# A helical minibinder at the surface of a DUF177 protein

The target is a DUF177 domain-containing protein from Rubrobacter. Its binding site spreads over several strands and the neighbouring loops and short helices, mixing acidic side chains with exposed tyrosines. A minibinder of 70 residues lies across this surface with its two helices. All structures and effects described here are computed predictions, and real binding may differ.

Target sequence: MRHMIQLRRPEAALGEPQEERVELEIGDFDLYGRHHEVRSATAEVSVTRLAQGVYLDLTVLCEIRTLCDRTLEPTVFEARFGDSEYVSRPNDPELYIRDWELDLQEYAERILPTEIPMQVFAPGTEPVGRDRDEDEIDPRWRGLRDIAAGF

Starting binder sequence: NNFYYYYLRLRRLYNRLNRRMRYFLRYFARGGDERRLRRANRAFRSIRRILRLLMAIVQQLMSRYLRRRR

Structure prediction before any mutation:
Amino acid sequence: MRHMIQLRRPEAALGEPQEERVELEIGDFDLYGRHHEVRSATAEVSVTRLAQGVYLDLTVLCEIRTLCDRTLEPTVFEARFGDSEYVSRPNDPELYIRDWELDLQEYAERILPTEIPMQVFAPGTEPVGRDRDEDEIDPRWRGLRDIAAGF
Amino acid sequence: NNFYYYYLRLRRLYNRLNRRMRYFLRYFARGGDERRLRRANRAFRSIRRILRLLMAIVQQLMSRYLRRRR
């Protein structure tokens, strides 16, 4: 089932965010020599109608099952991604928008592979002594439910 | 092989770009400043497009490398 989001709803007041939470079904895929099962996918969409265009705020959180790169045993991790965009035209192929409708399913399916870590480790199997790159981990991006509050 | 290093660098830049883009676009959206929204969005989208392309290339190379090590 495809989920289309209308970006310029006639009932929307200018400047007022309209929020929607959507559960998506994303197919499995292969990447980095391992299979990825998408166990769940949840999107939070906020659309603010403006005079000429829309402000779009989109976050997707996926639960992915794949193989641990250290042990080769099954493990689960979360992939979190999204975009904040100003859309001024009814068609935007980079965002999969046609006639002011966002194809949320296509967006999530096309962007998710770019968000998969090259290496996945089960908890407690991470290489010892590796310094954590704190610039790449933002605690505010870990929780999908918190994003709906406008972080 | 430095695929992992390049991926980490690209991911860092991508995350930083998204944080900055979200901040500025929200700020201008609140004010209804569509002119600044359009300018900011165009600039950030161009950079994001390049970063996504580069990450996709590194992903494809890494997938080929790991497939050979089965």

Mutations always refer to the binder. Each candidate is built from the running best, initially the starting design, and compared with it.

## The strand surface and the Tyr32 loop

The first candidate carries R22L in helix 1, where arginine forms a salt bridge with target Asp57, hydrogen-bonds to Thr59 and rests against Ser84. The mutation is expected to reduce affinity. Leucine only grazes target Tyr55, Asp57 and Ser84, probably because a short hydrocarbon side chain offers little to these polar groups.

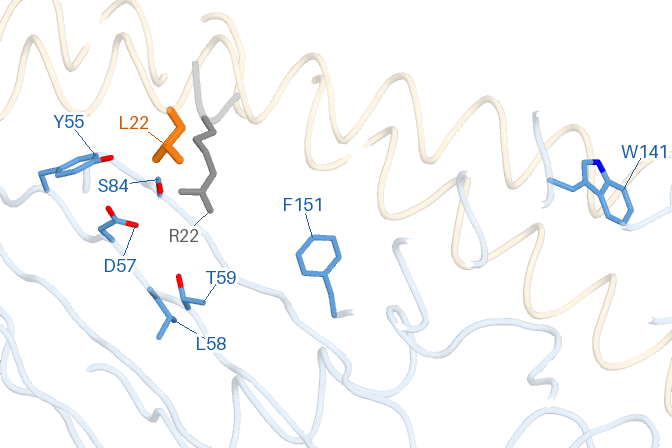
R22L near target Tyr55, Asp57, Thr59 and Ser84, with the old side chain gray, the new one orange and target residues blue. Throughout, dashed lines are the polar contacts of just the one model drawn; a bond that most other predictions lack is treated as absent in the text.

In helix 2, S63G removes a serine that hydrogen-bonds to the backbone of target Tyr32. Predicted binding is about the same, and serine stays. Glycine makes no lasting contact, and the salt bridge from binder Arg45 to target Glu94 also disappears, suggesting that neither bond contributes much.

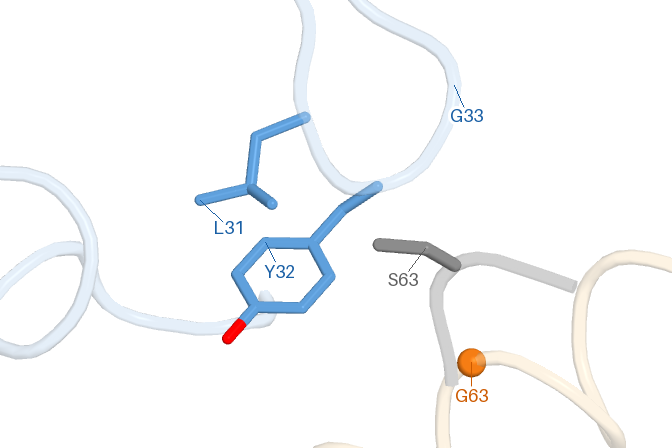
S63G beside target Leu31, Tyr32 and Gly33.

One turn away, Q59I replaces a glutamine that touches target Leu31 and hydrogen-bonds to Tyr32 and the backbone of Pro113. The candidate comes out level in the prediction and is not kept. The binder shifts and isoleucine settles against target Met118, a hydrophobic contact that may offset the lost bonds.

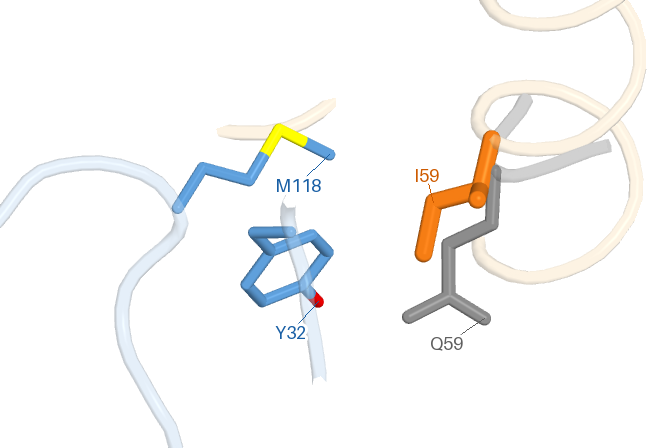
Q59I with target Tyr32 and Met118, the old binder superimposed on the new pose.

## Helix 1 and the acidic side chains

N15Q lengthens a helix 1 amide that has no stable partner on the target. Expected affinity hardly moves, and the running best stands. Glutamine finds no partner either, so the extra methylene seems to add nothing.

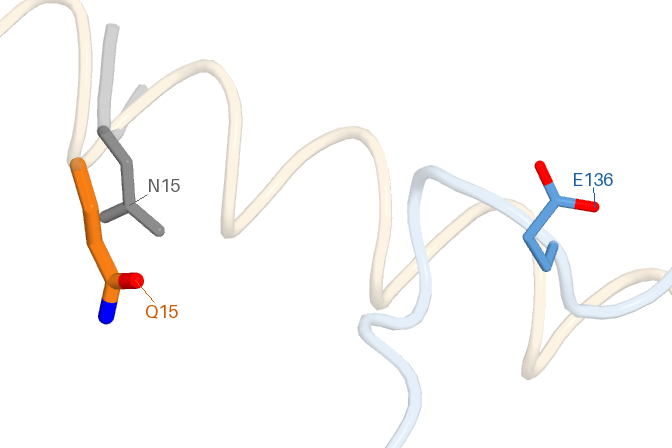
N15Q in the vicinity of target Glu136.

Binder Arg11 lies against target Glu115, pairs with its charge and hydrogen-bonds to the backbone of Thr114. With R11V, the design is expected to be a weaker binder. Valine holds no contact and the pose changes, which suggests that the reach and charge of arginine help position helix 1.

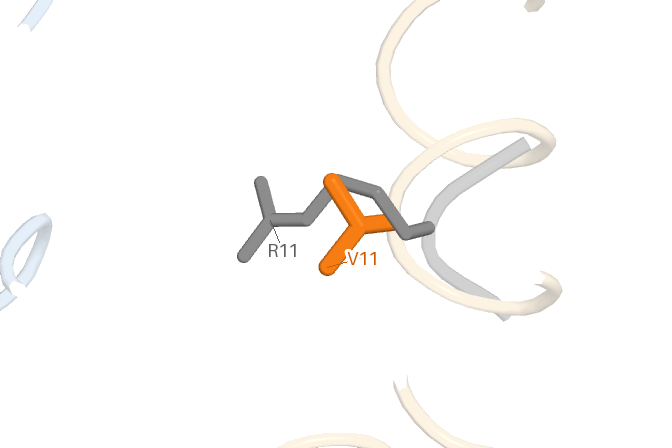
R11V with the old binder overlaid on the new pose and no target residue near enough to draw.

R48M removes a helix 2 charge that pairs with target Asp83 and Glu85. The prediction is essentially unchanged, so the mutation is left behind. Methionine does not engage the target, but binder Arg45 and Arg52 also pair with these acids and may cover the loss.

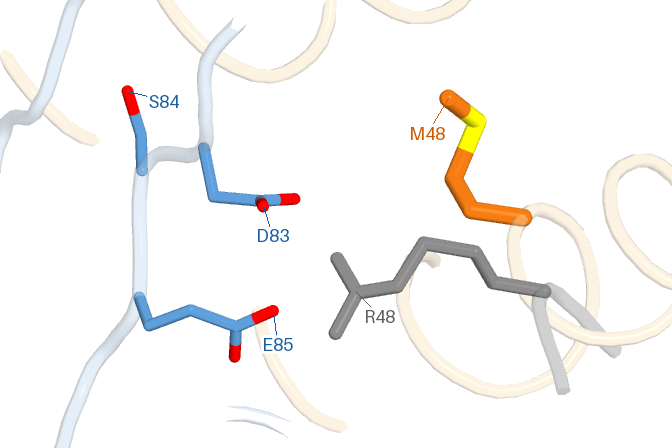
R48M next to target Asp83, Ser84 and Glu85.

R9K+L37F alters both helices: binder Arg9 only brushes target Glu136, while binder Leu37 sits against target Tyr86. This candidate is predicted to bind far worse. It cannot be placed reliably on the target, so its contacts are unknown. Crowding by the larger phenylalanine is plausible, although the two mutations are not tested separately.

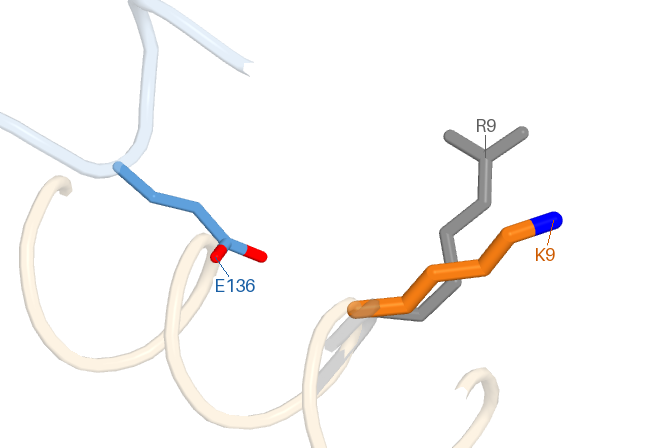
R9K near target Glu136, with the variant superimposed on the earlier design's pose.

## The Met118 loop

Y7R exchanges a helix 1 tyrosine that covers target Met118 and hydrogen-bonds to the backbone of Ile116. It comes out behind in the prediction. The binder moves, and arginine merely skims target Thr114 and Ile116. An aromatic ring probably suits the nonpolar methionine better than a flexible, charged chain does.

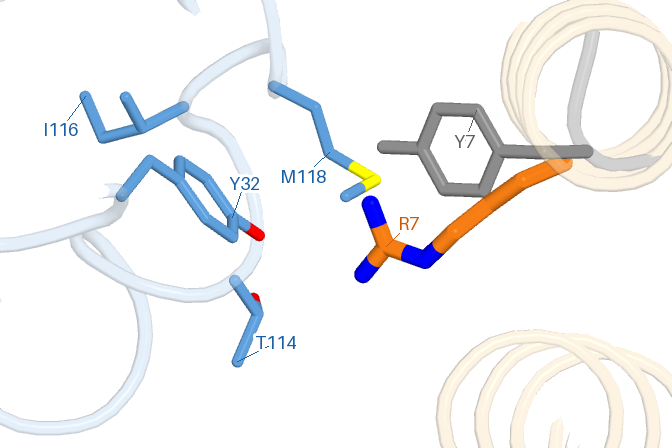
Y7R among target Tyr32, Thr114, Ile116 and Met118, the old binder overlaid on the new pose.

A turn earlier, Y4V replaces a tyrosine that leans on target Gln119. The mutation is predicted to boost binding and enters the running best. Valine keeps the same partner, so the ring appears unnecessary, but the contacts do not explain the gain.

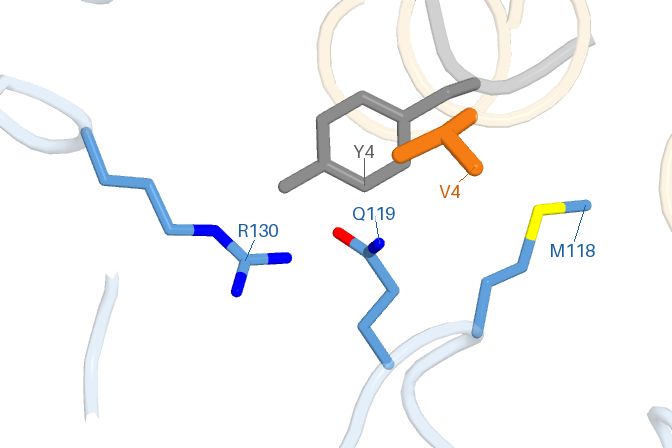
Y4V with target Met118, Gln119 and Arg130.

## Helix 2 along Glu85

Binder Arg45 forms salt bridges with target Glu85, Asp92 and Glu94 and also touches Leu95. R45P is expected to reduce affinity sharply. In the shifted pose, proline contacts only target Glu85, and binder Asn41 loses its hydrogen bond to that residue. Lost charge pairing and a distorted helix may both contribute, since proline cannot donate a backbone hydrogen bond.

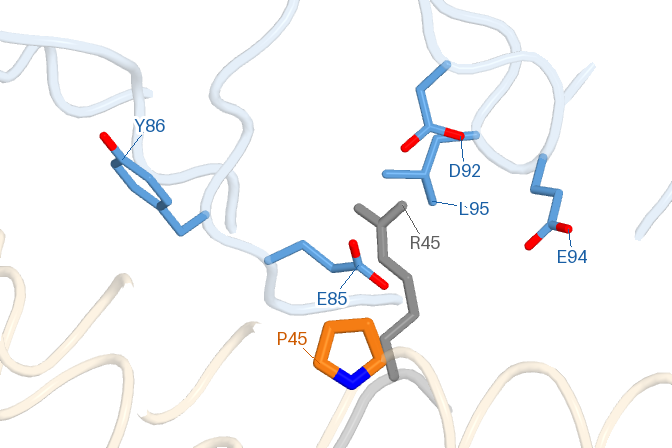
R45P facing target Glu85, Tyr86, Asp92, Glu94 and Leu95.

N41G+Q59G removes two amides from helix 2. Binder Asn41 hydrogen-bonds to target Glu85 and the Tyr86 backbone, and binder Gln59 to target Tyr32 and the Pro113 backbone. The pair comes out far behind in the prediction. The binder repositions, leaving the glycines in faint contact with target Glu85 and Met118, respectively. The earlier tolerance of Q59I hints that position 41 matters more, but either glycine could also loosen the helix.

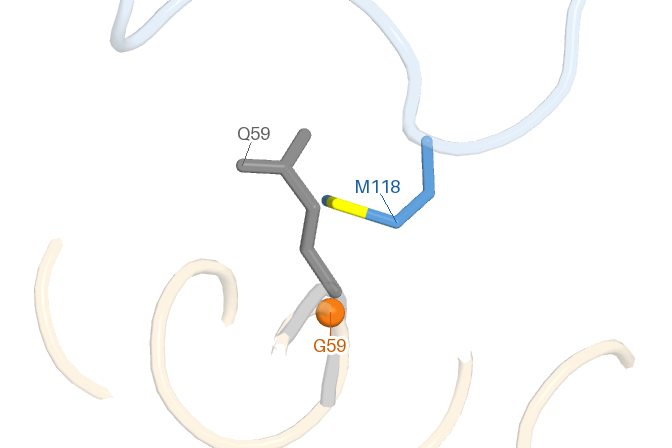
Q59G near target Met118, with the old binder superimposed on the new pose.

## The margins of helix 1

Y6W enlarges an aromatic residue that makes no consistent target contact. Predicted binding stays much the same, and tyrosine is retained. Tryptophan also remains unengaged, so its extra surface apparently goes unused.

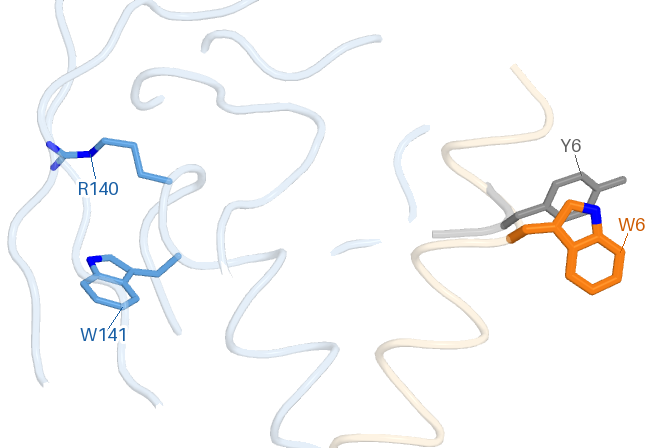
Y6W with target Arg140 and Trp141.

R20I places a hydrophobic residue where arginine currently has no stable target partner. The candidate is predicted to bind worse. Isoleucine has no partner either, yet the pose shifts. Direct contacts offer no explanation, though losing positive charge near an acidic target could play a part.

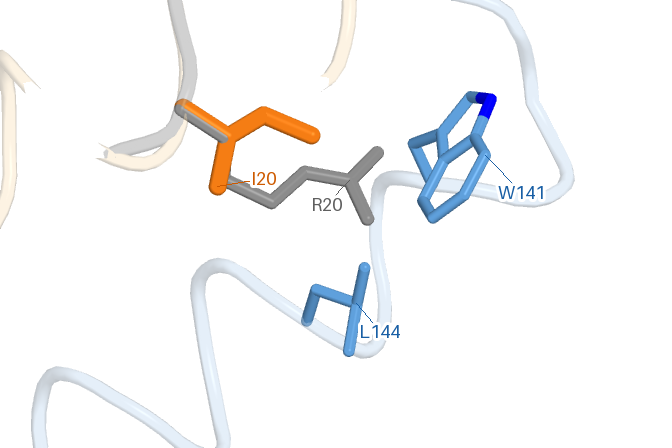
R20I near target Trp141 and Leu144, the old binder overlaid on the new pose.

L8Q puts a polar amide in place of a leucine that likewise lacks a persistent contact. It is expected to enhance affinity and is carried forward with Y4V. Glutamine itself stays free of the target, but binder Arg11 gains a hydrogen bond to the backbone of target Glu115, so the benefit may be indirect.

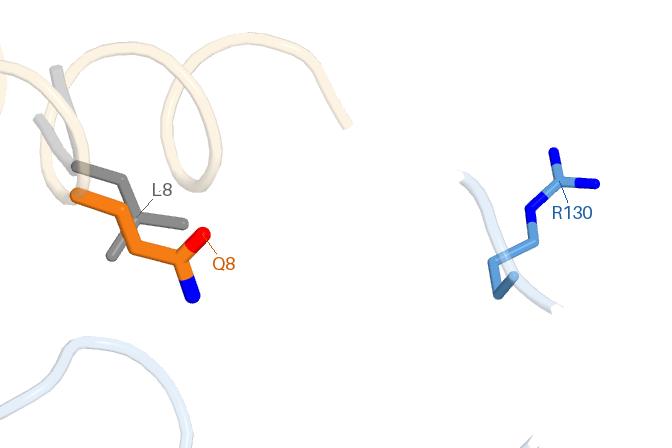
L8Q in the vicinity of target Arg130.

## Around Tyr55 and Tyr86

R26E+R48K reverses a helix 1 charge paired with target Asp57 and exchanges the helix 2 arginine paired with target Asp83 and Glu85. The candidate comes out ahead in the prediction, and both mutations join the running best. The glutamate gives up the salt bridge and lies against target Tyr55, while the lysine preserves the existing ion pairs. A positive charge at position 26 thus seems dispensable, although neither mutation can be credited alone.

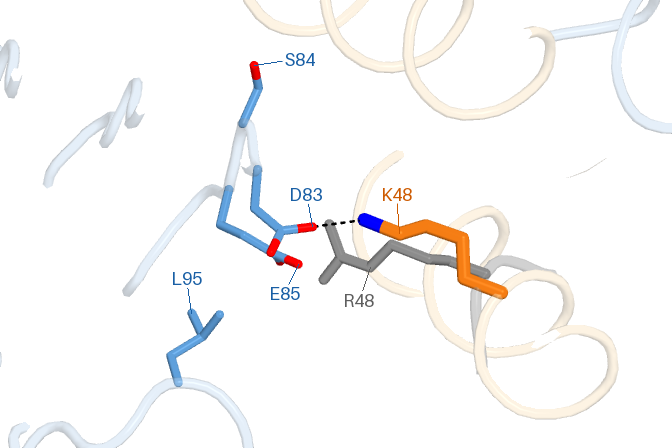
R48K beside target Asp83, Ser84, Glu85 and Leu95.

E34A shortens a helix 2 glutamate that nestles by target Leu50 and hydrogen-bonds to Tyr86 and the backbone of Ala51, Gln52 and Gly53. The result is expected to be a much weaker binder. Alanine touches only target Gln52, and binder Ala29 leaves target Tyr55. The carboxylate probably anchors this end of the binder by accepting hydrogen bonds from the loop's backbone amides, which a methyl group cannot do.

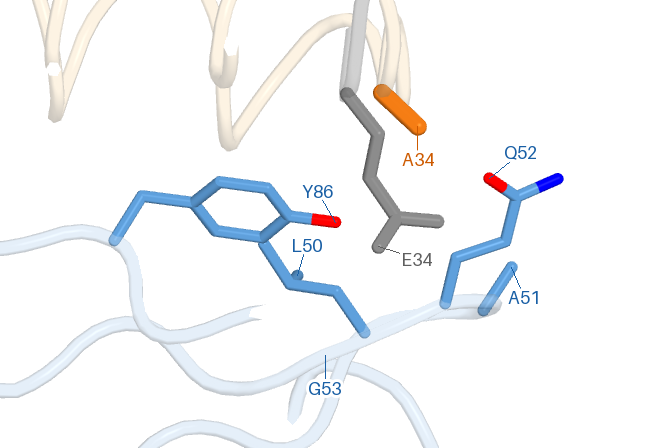
E34A with target Leu50, Ala51, Gln52, Gly53 and Tyr86.

E26D trims a methylene from the glutamate resting on target Tyr55. No appreciable change in affinity is predicted, so glutamate remains. Aspartate keeps that contact and adds a hydrogen bond to the tyrosine through its own backbone, suggesting that either length fits.

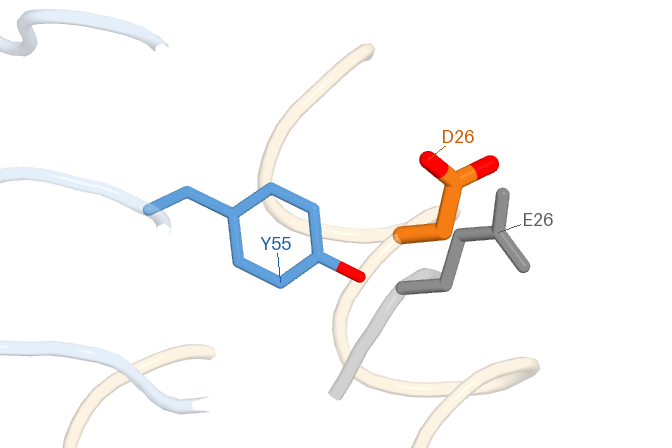
E26D beside target Tyr55.

R20E+L37T changes binder Arg20, which now hydrogen-bonds to the backbone of target Ala149, and binder Leu37, which lies on target Tyr86. Together they are predicted to diminish binding greatly. Glutamate loses the hydrogen bond, while threonine still meets the tyrosine. Charge reversal and a smaller, more polar contact with the ring are both possible causes.

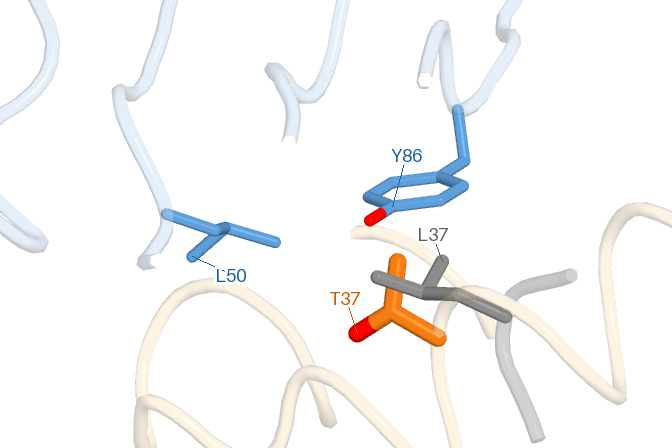
L37T with target Leu50 and Tyr86.

M21A+E34A combines the loss of a helix 1 methionine, in light contact with target Ser84 and Glu85, with removal of the carboxylate held by the target's Ala51 loop. The candidate is expected to be a weaker binder. Neither alanine maintains a contact, while binder Tyr14 gains a hydrogen bond to target Asp83. That bond may explain why the setback is smaller than with E34A alone, but it does not appear to replace the loop anchor.

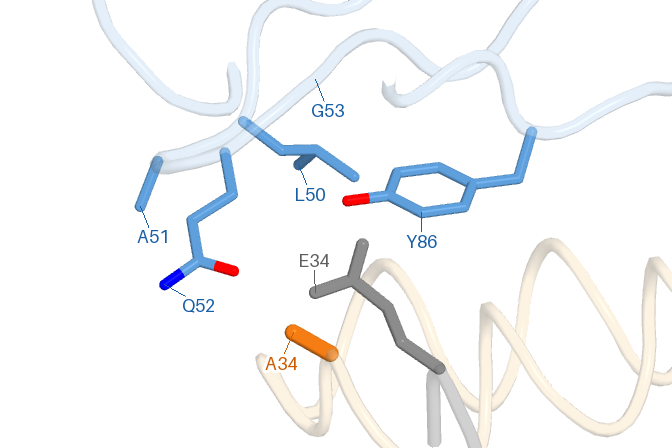
E34A in the double mutant, with target Leu50, Ala51, Gln52, Gly53 and Tyr86.

## The interface as a whole

The best design overall carries Y4V+L8Q+R26E+R48K. It has a confidently modelled interface and is predicted to bind far better than the starting design.

Final binder sequence: NNFVYYYQRLRRLYNRLNRRMRYFLEYFARGGDERRLRRANRAFRSIKRILRLLMAIVQQLMSRYLRRRR

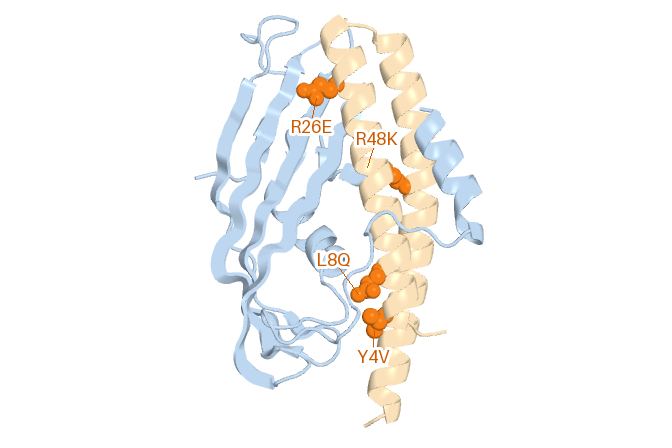
The final complex, with the target pale blue, the binder pale orange and side chains that differ from the start as orange spheres.

On helix 1, the predictions favor tyrosine at position 7 against target Met118, arginine at 11 for target Glu115 and arginine at 22 for target Asp57. They also prefer arginine at 20, for less certain reasons. On helix 2, they favor glutamate at 34 for the backbone of the target's Ala51 loop. Arginine at 45 suits the acidic patch around target Glu85, although proline is the only alternative tried. Leucine at 37 and asparagine at 41, both beside target Tyr86, seem worth keeping, on the evidence of paired mutations only.

The predicted gains come from valine at 4, glutamine at 8, and glutamate at 26 together with lysine at 48, while binder positions 6, 15, 59 and 63 tolerate the single mutations tried. The predictions argue against trading the arginines at 11, 20 and 22 for aliphatic residues, removing the ring at 7 or the carboxylate at 34, and placing proline or paired glycines along the binding face of helix 2.